Researcher: The target is a nucleotidyltransferase domain-containing protein from Cytophagaceae.

Target sequence: MNKYGLDNDVLAEIAAIFEQYPPVSRVVLFGSRAMGTHRPGSDIDLAIEGDDLGLWDIVNLLDALEELDLLYSFDLLNRQNIAEPALIDHINRVGVPIYNRLPVTAS

Starting binder: NPPEPAPLPILDPNDPRTRRLFRKAARRNGLPGDDAIIEELERLLAAGPRSAVHRRNIEGYLRYLRARRAQ

Predicted complex (target, then binder):
């Protein structure tokens, strides 16, 4: 059990979904769980980073995450489309990386 | 080996779960209405879908949304 109220098995299942979806390079947890103010029924708020992500990518990932049949509700944002400065600042200040795709070349 | 890309699902616009997921994704990502979703799907077609299945799914949903708007 980690400090975000999510079991390690849950985080591993979530990471596996993103690992199988190559356009995604990074996923950042934000919101109440990242701040430690969550309740048991709080959403899992994820900001998704990657190349050429669009609406269909978000729907596909939501579909796959919901197929895990967890007791959690997911909220997925495409980081590149976030225009609200307060939300950008929030993610930058409290965001917790939960998935990073390793680069093929280190430069 | 890099992992293979996940196949894009064939979306059924009559499936209430699929409709809910589209609305949720669109609202959170700045497309909060049918007209806005139509615009985004038109943009994706113009930019070049990733596969033939992707194009078919976009066109099917566009057809559904445009039909609903015309009523």

Modeller: All structures and binding effects here are computed, and confirming them would take experiments.

Researcher: The first step mutates the binder's proline 3 to isoleucine, leucine 21 to phenylalanine and arginine 50 to alanine. What happens?

Modeller: Predicted binding is much weaker, so the start remains the working design. Loop residue Pro3 only grazes the target, but Leu21 in helix 1 rests on target Leu62 and Asp63, and loop residue Arg50 pairs with target Asp57. Alanine cannot form that salt bridge, though without a reliable pose the cause is uncertain.

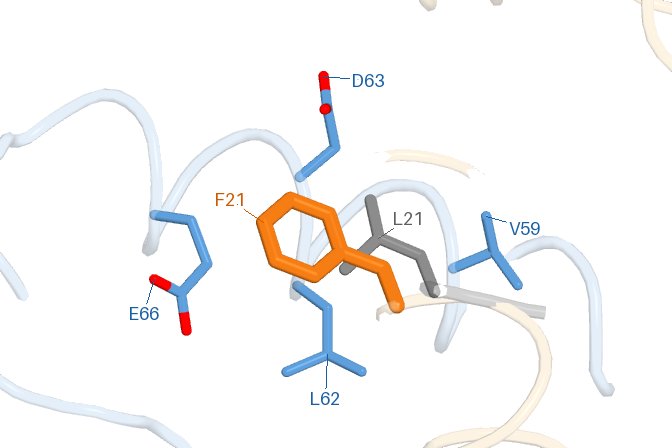
Leucine 21 to phenylalanine near target Leu62 and Asp63, with the old side chain gray, the new one orange and target residues blue. Here and below, any dashes link polar atoms that lie close in one sampled model; the text goes by what most predictions agree on, which may be fewer bonds.

Researcher: What about leucine 44 to methionine, in helix 2, with arginine 50 to lysine?

Modeller: The pair is predicted to be tolerated, with no real gain, and is not kept. Lys50 preserves the positive charge, the salt bridge to target Asp57 and the hydrogen bond to target Asp52's backbone. Met44, like leucine, only skims the surface.

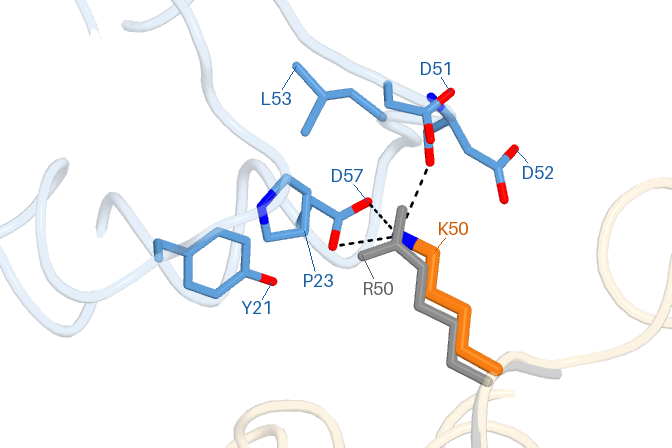
Arginine 50 to lysine near target Asp51, Asp52 and Asp57.

Researcher: And leucine 21 to phenylalanine, arginine 28 to tyrosine and leucine 41 to phenylalanine?

Modeller: The calculation strongly disfavors them. Originally, Arg28 in helix 1 pairs with target Asp75, and Leu41 in helix 2 lies against target Trp56. Three new rings may crowd the interface, but the variant cannot be placed confidently.

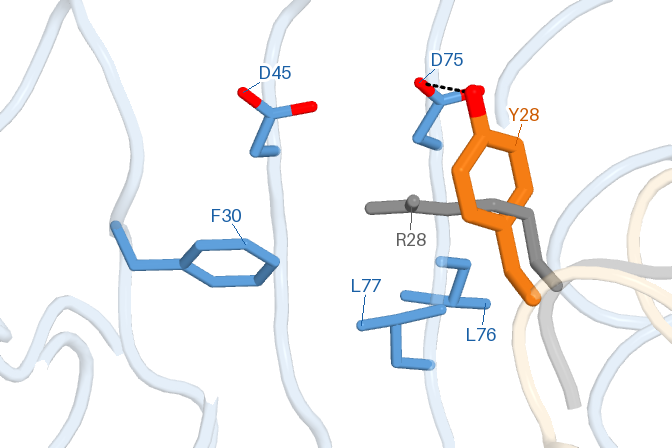
Arginine 28 to tyrosine near target Asp75 and Leu77.

Researcher: Next come lysine 24 to glutamate, alanine 25 to leucine and leucine 41 to arginine.

Modeller: These are expected to reduce affinity greatly, and no dependable pose emerges. In helix 1, Lys24 hydrogen-bonds to target Ser73 and Phe74 beside Asp75, while Ala25 fits against target Ile58. Charge repulsion, added bulk or a charge replacing Leu41's hydrophobic contact could each contribute.

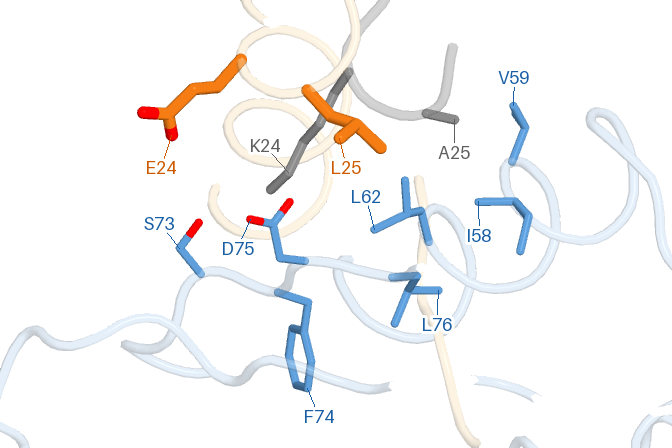
Alanine 25 to leucine and lysine 24 to glutamate, laid onto the earlier pose near target Ile58, Phe74 and Asp75.

Researcher: How do isoleucine 37 to valine and leucine 44 to glutamine fare?

Modeller: The modelled interaction gets stronger, and this becomes the working design. Both helix 2 positions previously just brushed the target. Now Val37 sits against target Leu55 and Gln44 against target Gly54, while the binder's Arg50 gains a hydrogen bond to target Asp51's backbone. The helix may seat more closely, though neither mutation is isolated.

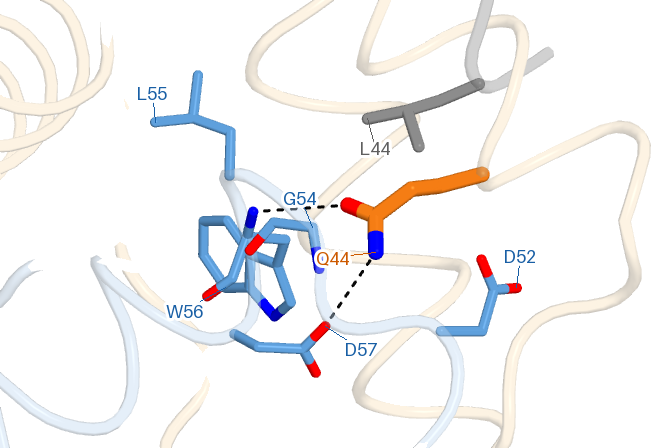
Leucine 44 to glutamine near target Gly54, Leu55 and Trp56.

Researcher: From there, what about phenylalanine 22 to lysine, glutamine 44 to glutamate and asparagine 57 to methionine?

Modeller: That is predicted to be very damaging, leaving no trustworthy pose. Phe22 in helix 1 covers target Leu55 and Val59, Gln44 meets target Gly54, and Asn57 in helix 3 touches target Trp56. Burying lysine could be costly, as could bringing glutamate near the target's aspartates.

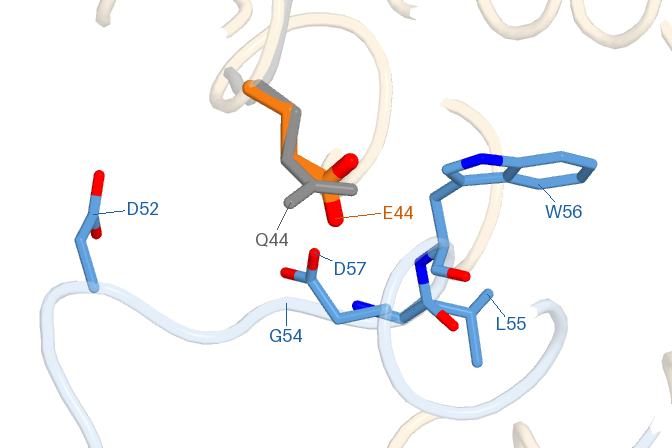
Glutamine 44 to glutamate, laid onto the earlier pose near target Asp52, Gly54 and Asp57.

Researcher: Suppose we take arginine 20 to lysine and lysine 24 to tryptophan.

Modeller: Predicted binding is far weaker. Helix 1 loses Arg20's salt bridge to target Glu66 and Lys24's hydrogen bond to target Phe74's backbone, and neither replacement finds a lasting contact. The binder's Arg17 also loses its bond to target Asp63's backbone. Reach may matter here alongside charge.

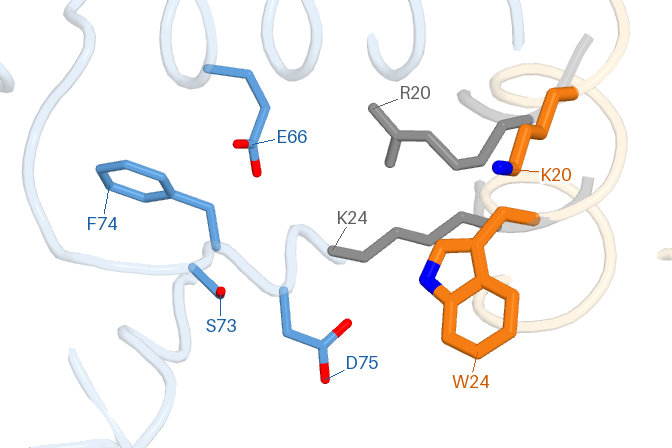
Lysine 24 to tryptophan and arginine 20 to lysine near target Glu66 and Phe74.

Researcher: And arginine 20 to isoleucine, glutamine 44 to phenylalanine and asparagine 57 to glutamine?

Modeller: This step is disfavored by the calculation. Ile20 cannot pair with target Glu66, Phe44 makes only glancing contacts around target Gly54, and the binder's Arg17 again loses its hydrogen bond. Gln57 still touches target Trp56, so the other two mutations seem likelier causes.

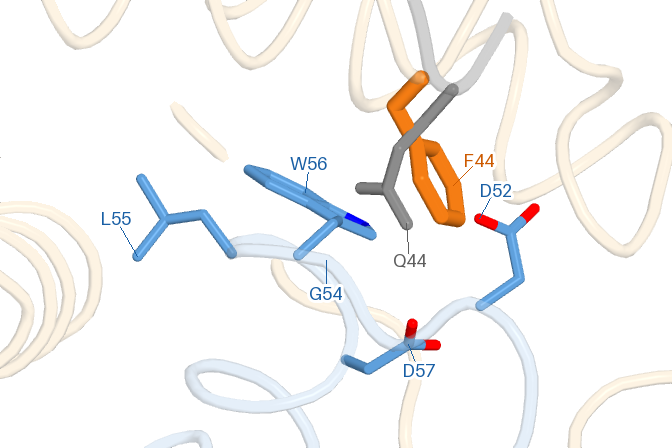
Glutamine 44 to phenylalanine near target Gly54, Trp56 and Asp57.

Researcher: What follows from leucine 21 to tryptophan, arginine 28 to glutamine and asparagine 57 to isoleucine?

Modeller: The modelled interaction gets weaker. Trp21 hydrogen-bonds to target Asp63, Gln28 does so to target Phe74, Asp75 and Leu76, and Ile57 stays on target Trp56. However, the salt bridges to target Asp75 and Glu66 disappear, and the new bonds apparently do not compensate.

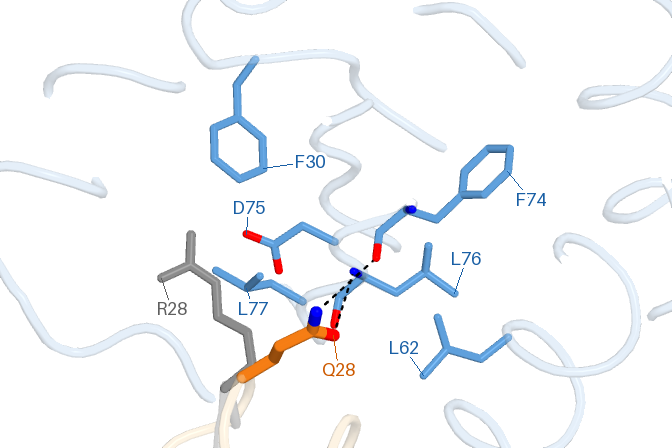
Arginine 28 to glutamine near target Phe74, Asp75 and Leu76.

Researcher: How about glutamate 40 to methionine, in helix 2, and asparagine 57 to aspartate?

Modeller: They are expected to reduce affinity. Position 40 still only brushes target Leu55, and Asp57 stays against target Trp56. Elsewhere, binder Leu21 leaves target Leu62 while binder Leu11 gains target Val59. These contacts do not clearly explain the result.

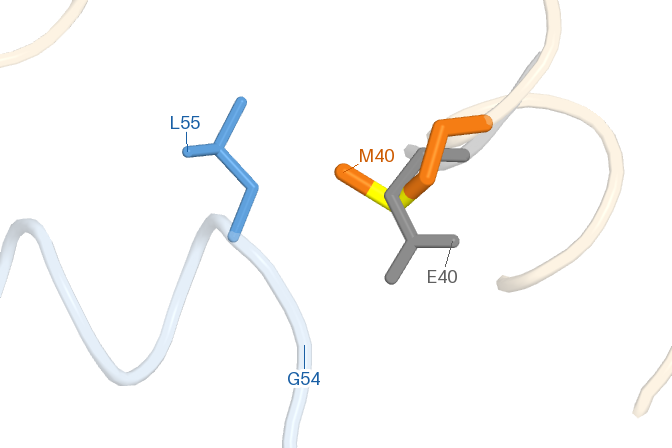
Glutamate 40 to methionine near target Gly54 and Leu55.

Researcher: Then leucine 8 to glutamine, leucine 31 to asparagine and glutamate 40 to tyrosine?

Modeller: The combination is predicted to be damaging. The two loop leucines lie on target Tyr21 and Leu55 respectively, and their polar replacements let go. Tyr40 gains hydrogen bonds to target Asp52 and Asp57, but the contacts that the binder's Val37, Gln44 and Arg50 gained earlier vanish, suggesting that helix 2 is displaced.

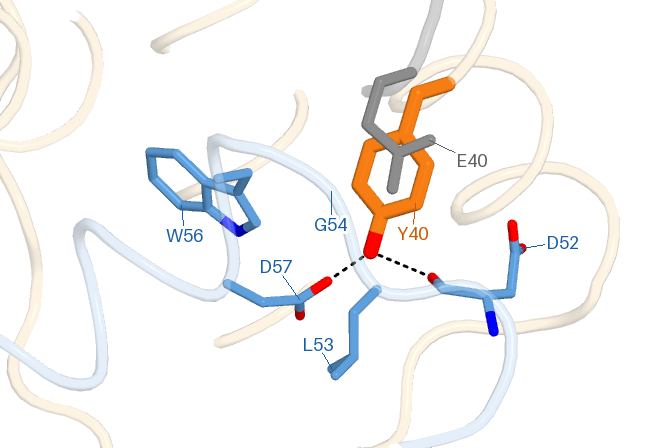
Glutamate 40 to tyrosine near target Asp52, Trp56 and Asp57, with the old binder laid onto the new pose.

Researcher: What of leucine 11 to isoleucine, alanine 26 to lysine and glutamine 44 to methionine?

Modeller: Predicted binding is much weaker, with no convincing placement. Loop residue Leu11 has only light contacts, whereas Ala26 in helix 1 sits directly against target Leu55. A long, charged lysine may not fit there, although losing Gln44 could also matter.

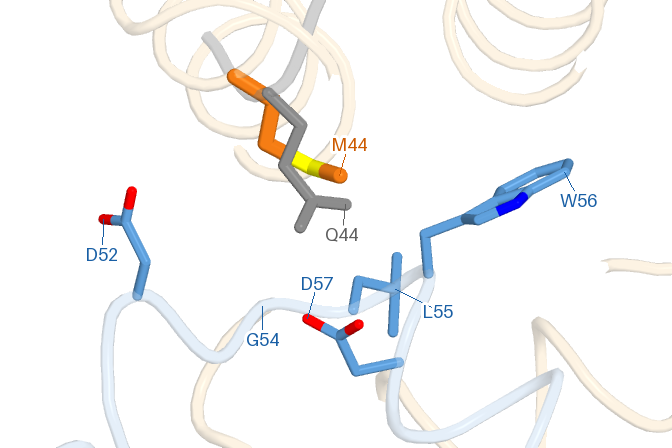
Glutamine 44 to methionine near target Gly54, Leu55 and Trp56.

Researcher: And leucine 21 to tyrosine, phenylalanine 22 to glutamine and glutamine 44 to alanine?

Modeller: They are heavily disfavored by the calculation, and the pose is unresolved. The binder's Leu21 and Phe22 cover target Leu55, Val59 and Leu62, a hydrophobic patch that probably suits polar groups poorly. Alanine also shortens the side chain reaching target Gly54.

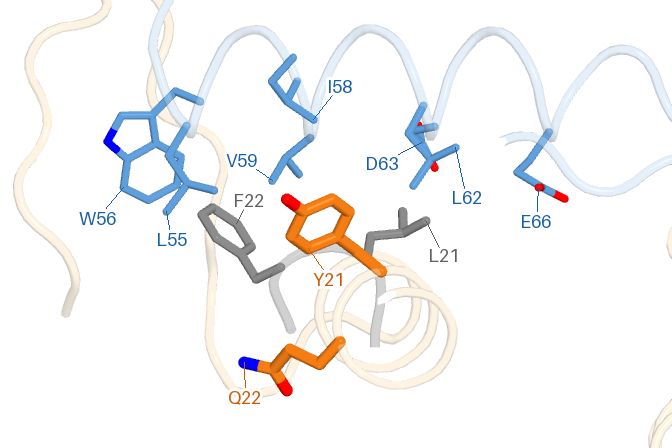
Leucine 21 to tyrosine and phenylalanine 22 to glutamine near target Leu55, Val59 and Leu62.

Researcher: Consider lysine 24 to threonine with asparagine 57 to tyrosine.

Modeller: The modelled interaction weakens. Tyr57 keeps contact with target Trp56, but Thr24 seems too short to reach target Phe74's backbone. The binder also loses Ala25's contact with target Ile58 and Arg17's hydrogen bond, which suggests that helix 1 loosens.

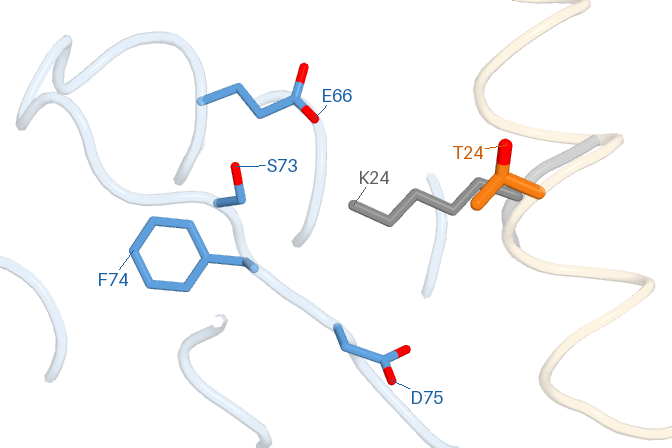
Lysine 24 to threonine near target Ser73, Phe74 and Asp75.

Researcher: What do arginine 28 to tyrosine and isoleucine 58 to leucine do?

Modeller: They are expected to reduce affinity. Tyr28 still lies against target Asp75 and Leu77 but cannot form the salt bridge, and Leu58 in helix 3 scarcely reaches target Trp56, where isoleucine packs. Either loss could be responsible.

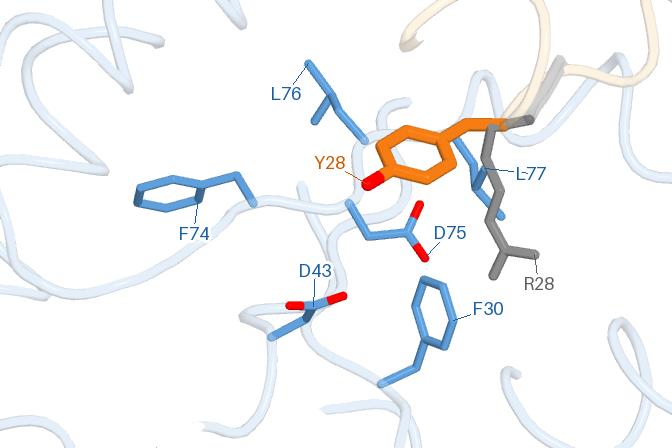
Arginine 28 to tyrosine near target Asp75, Leu76 and Leu77.

Researcher: How about arginine 17 to asparagine, asparagine 29 to phenylalanine and leucine 31 to valine?

Modeller: This is predicted to be advantageous and becomes the working design. Helix 1 gives up Arg17's salt bridges to target Asp63, Glu66 and Glu67, plus Asn29's hydrogen bonds to the backbone of target Leu76 and Asn78. Val31 also leaves target Leu55. In exchange, Phe29 covers target Gly54 and Leu55, and the binder's Lys24, Ala25 and Leu41 gain packing against target Leu62, Val59 and Leu55 respectively. That hydrophobic contact may outweigh the losses.

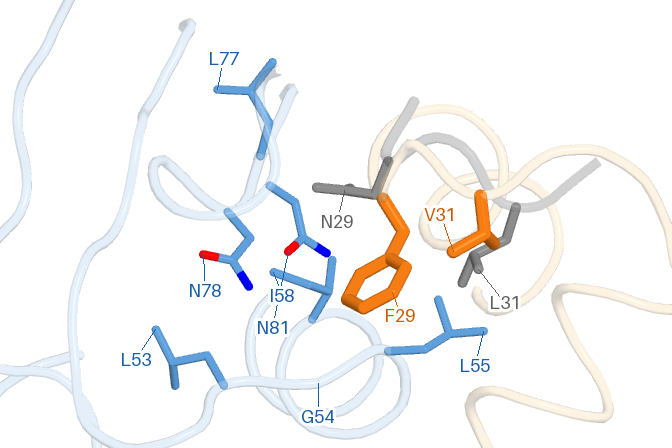
Asparagine 29 to phenylalanine and leucine 31 to valine near target Gly54, Leu55 and Asn78.

Researcher: And asparagine 17 to arginine, phenylalanine 22 to valine and phenylalanine 29 to asparagine?

Modeller: These are expected to enhance affinity, and all are carried forward. Arg17 again pairs with target Asp63 and Glu67, and Asn29 recovers its bonds to the target backbone. Val22 meets target Trp56 and Val59, where phenylalanine met Leu55 and Trp56. Since two mutations are reversions, the net gain over these two steps comes from Val22 and Val31 together, perhaps because smaller side chains allow a closer fit.

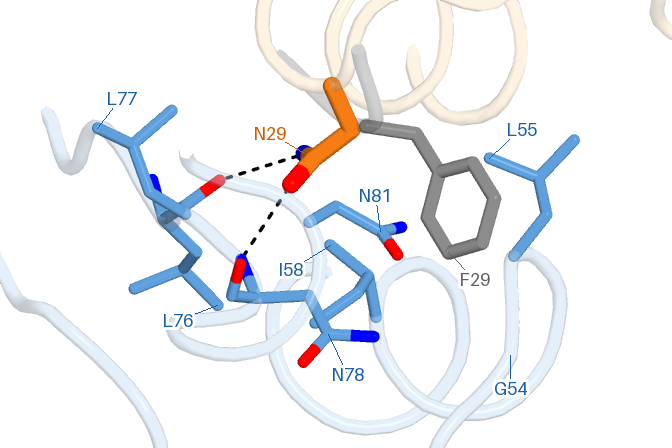
Phenylalanine 29 to asparagine near target Leu76, Leu77 and Asn78.

Researcher: Which design is best overall?

Modeller: That one, with far stronger predicted binding than the start. It carries phenylalanine 22 to valine, leucine 31 to valine, isoleucine 37 to valine and leucine 44 to glutamine, and its interface is modelled confidently.

Final binder: NPPEPAPLPILDPNDPRTRRLVRKAARRNGVPGDDAVIEELERQLAAGPRSAVHRRNIEGYLRYLRARRAQ

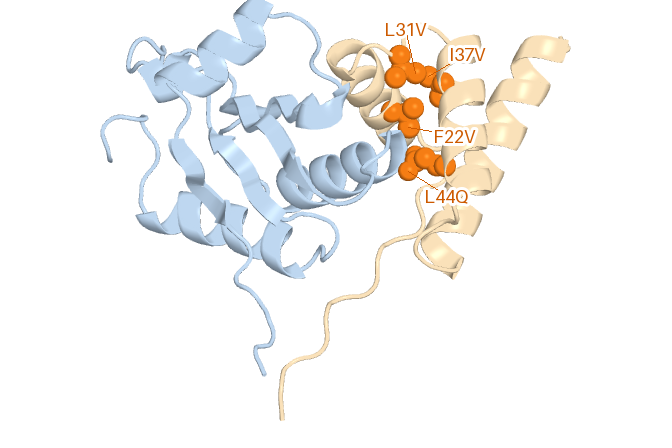
The final complex, with the target pale blue, the binder pale orange and side chains that differ from the start as orange spheres.

Researcher: So what does this target want from a binder?

Modeller: The predictions favor compact hydrophobic side chains over the target's Leu55, Trp56, Ile58, Val59 and Leu62. The binder supplies Leu21, Val22, Ala25, Ala26, Val37 and Leu41, while its His54, Asn57, Ile58 and Tyr61 gather around target Trp56.

Around that patch, they favor long, positive side chains facing the target's acids: Arg17 to Asp63 and Glu67, Arg20 and Lys24 to Glu66, Arg28 to Asp75, Arg43 to Asp52, and Arg50 to Asp57. The binder's neutral amides, Asn29 and Gln44, hydrogen-bond to the target backbone. One favored design does without Arg17 and Asn29, so those two appear replaceable.

The calculations disfavor combinations that put aromatic rings at binder position 21, polar residues at 22 or bulk at 25 and 26, or that remove the positive charge at 20, 24, 28 or 50. Because the mutations come in groups, each of these single-position preferences is an inference.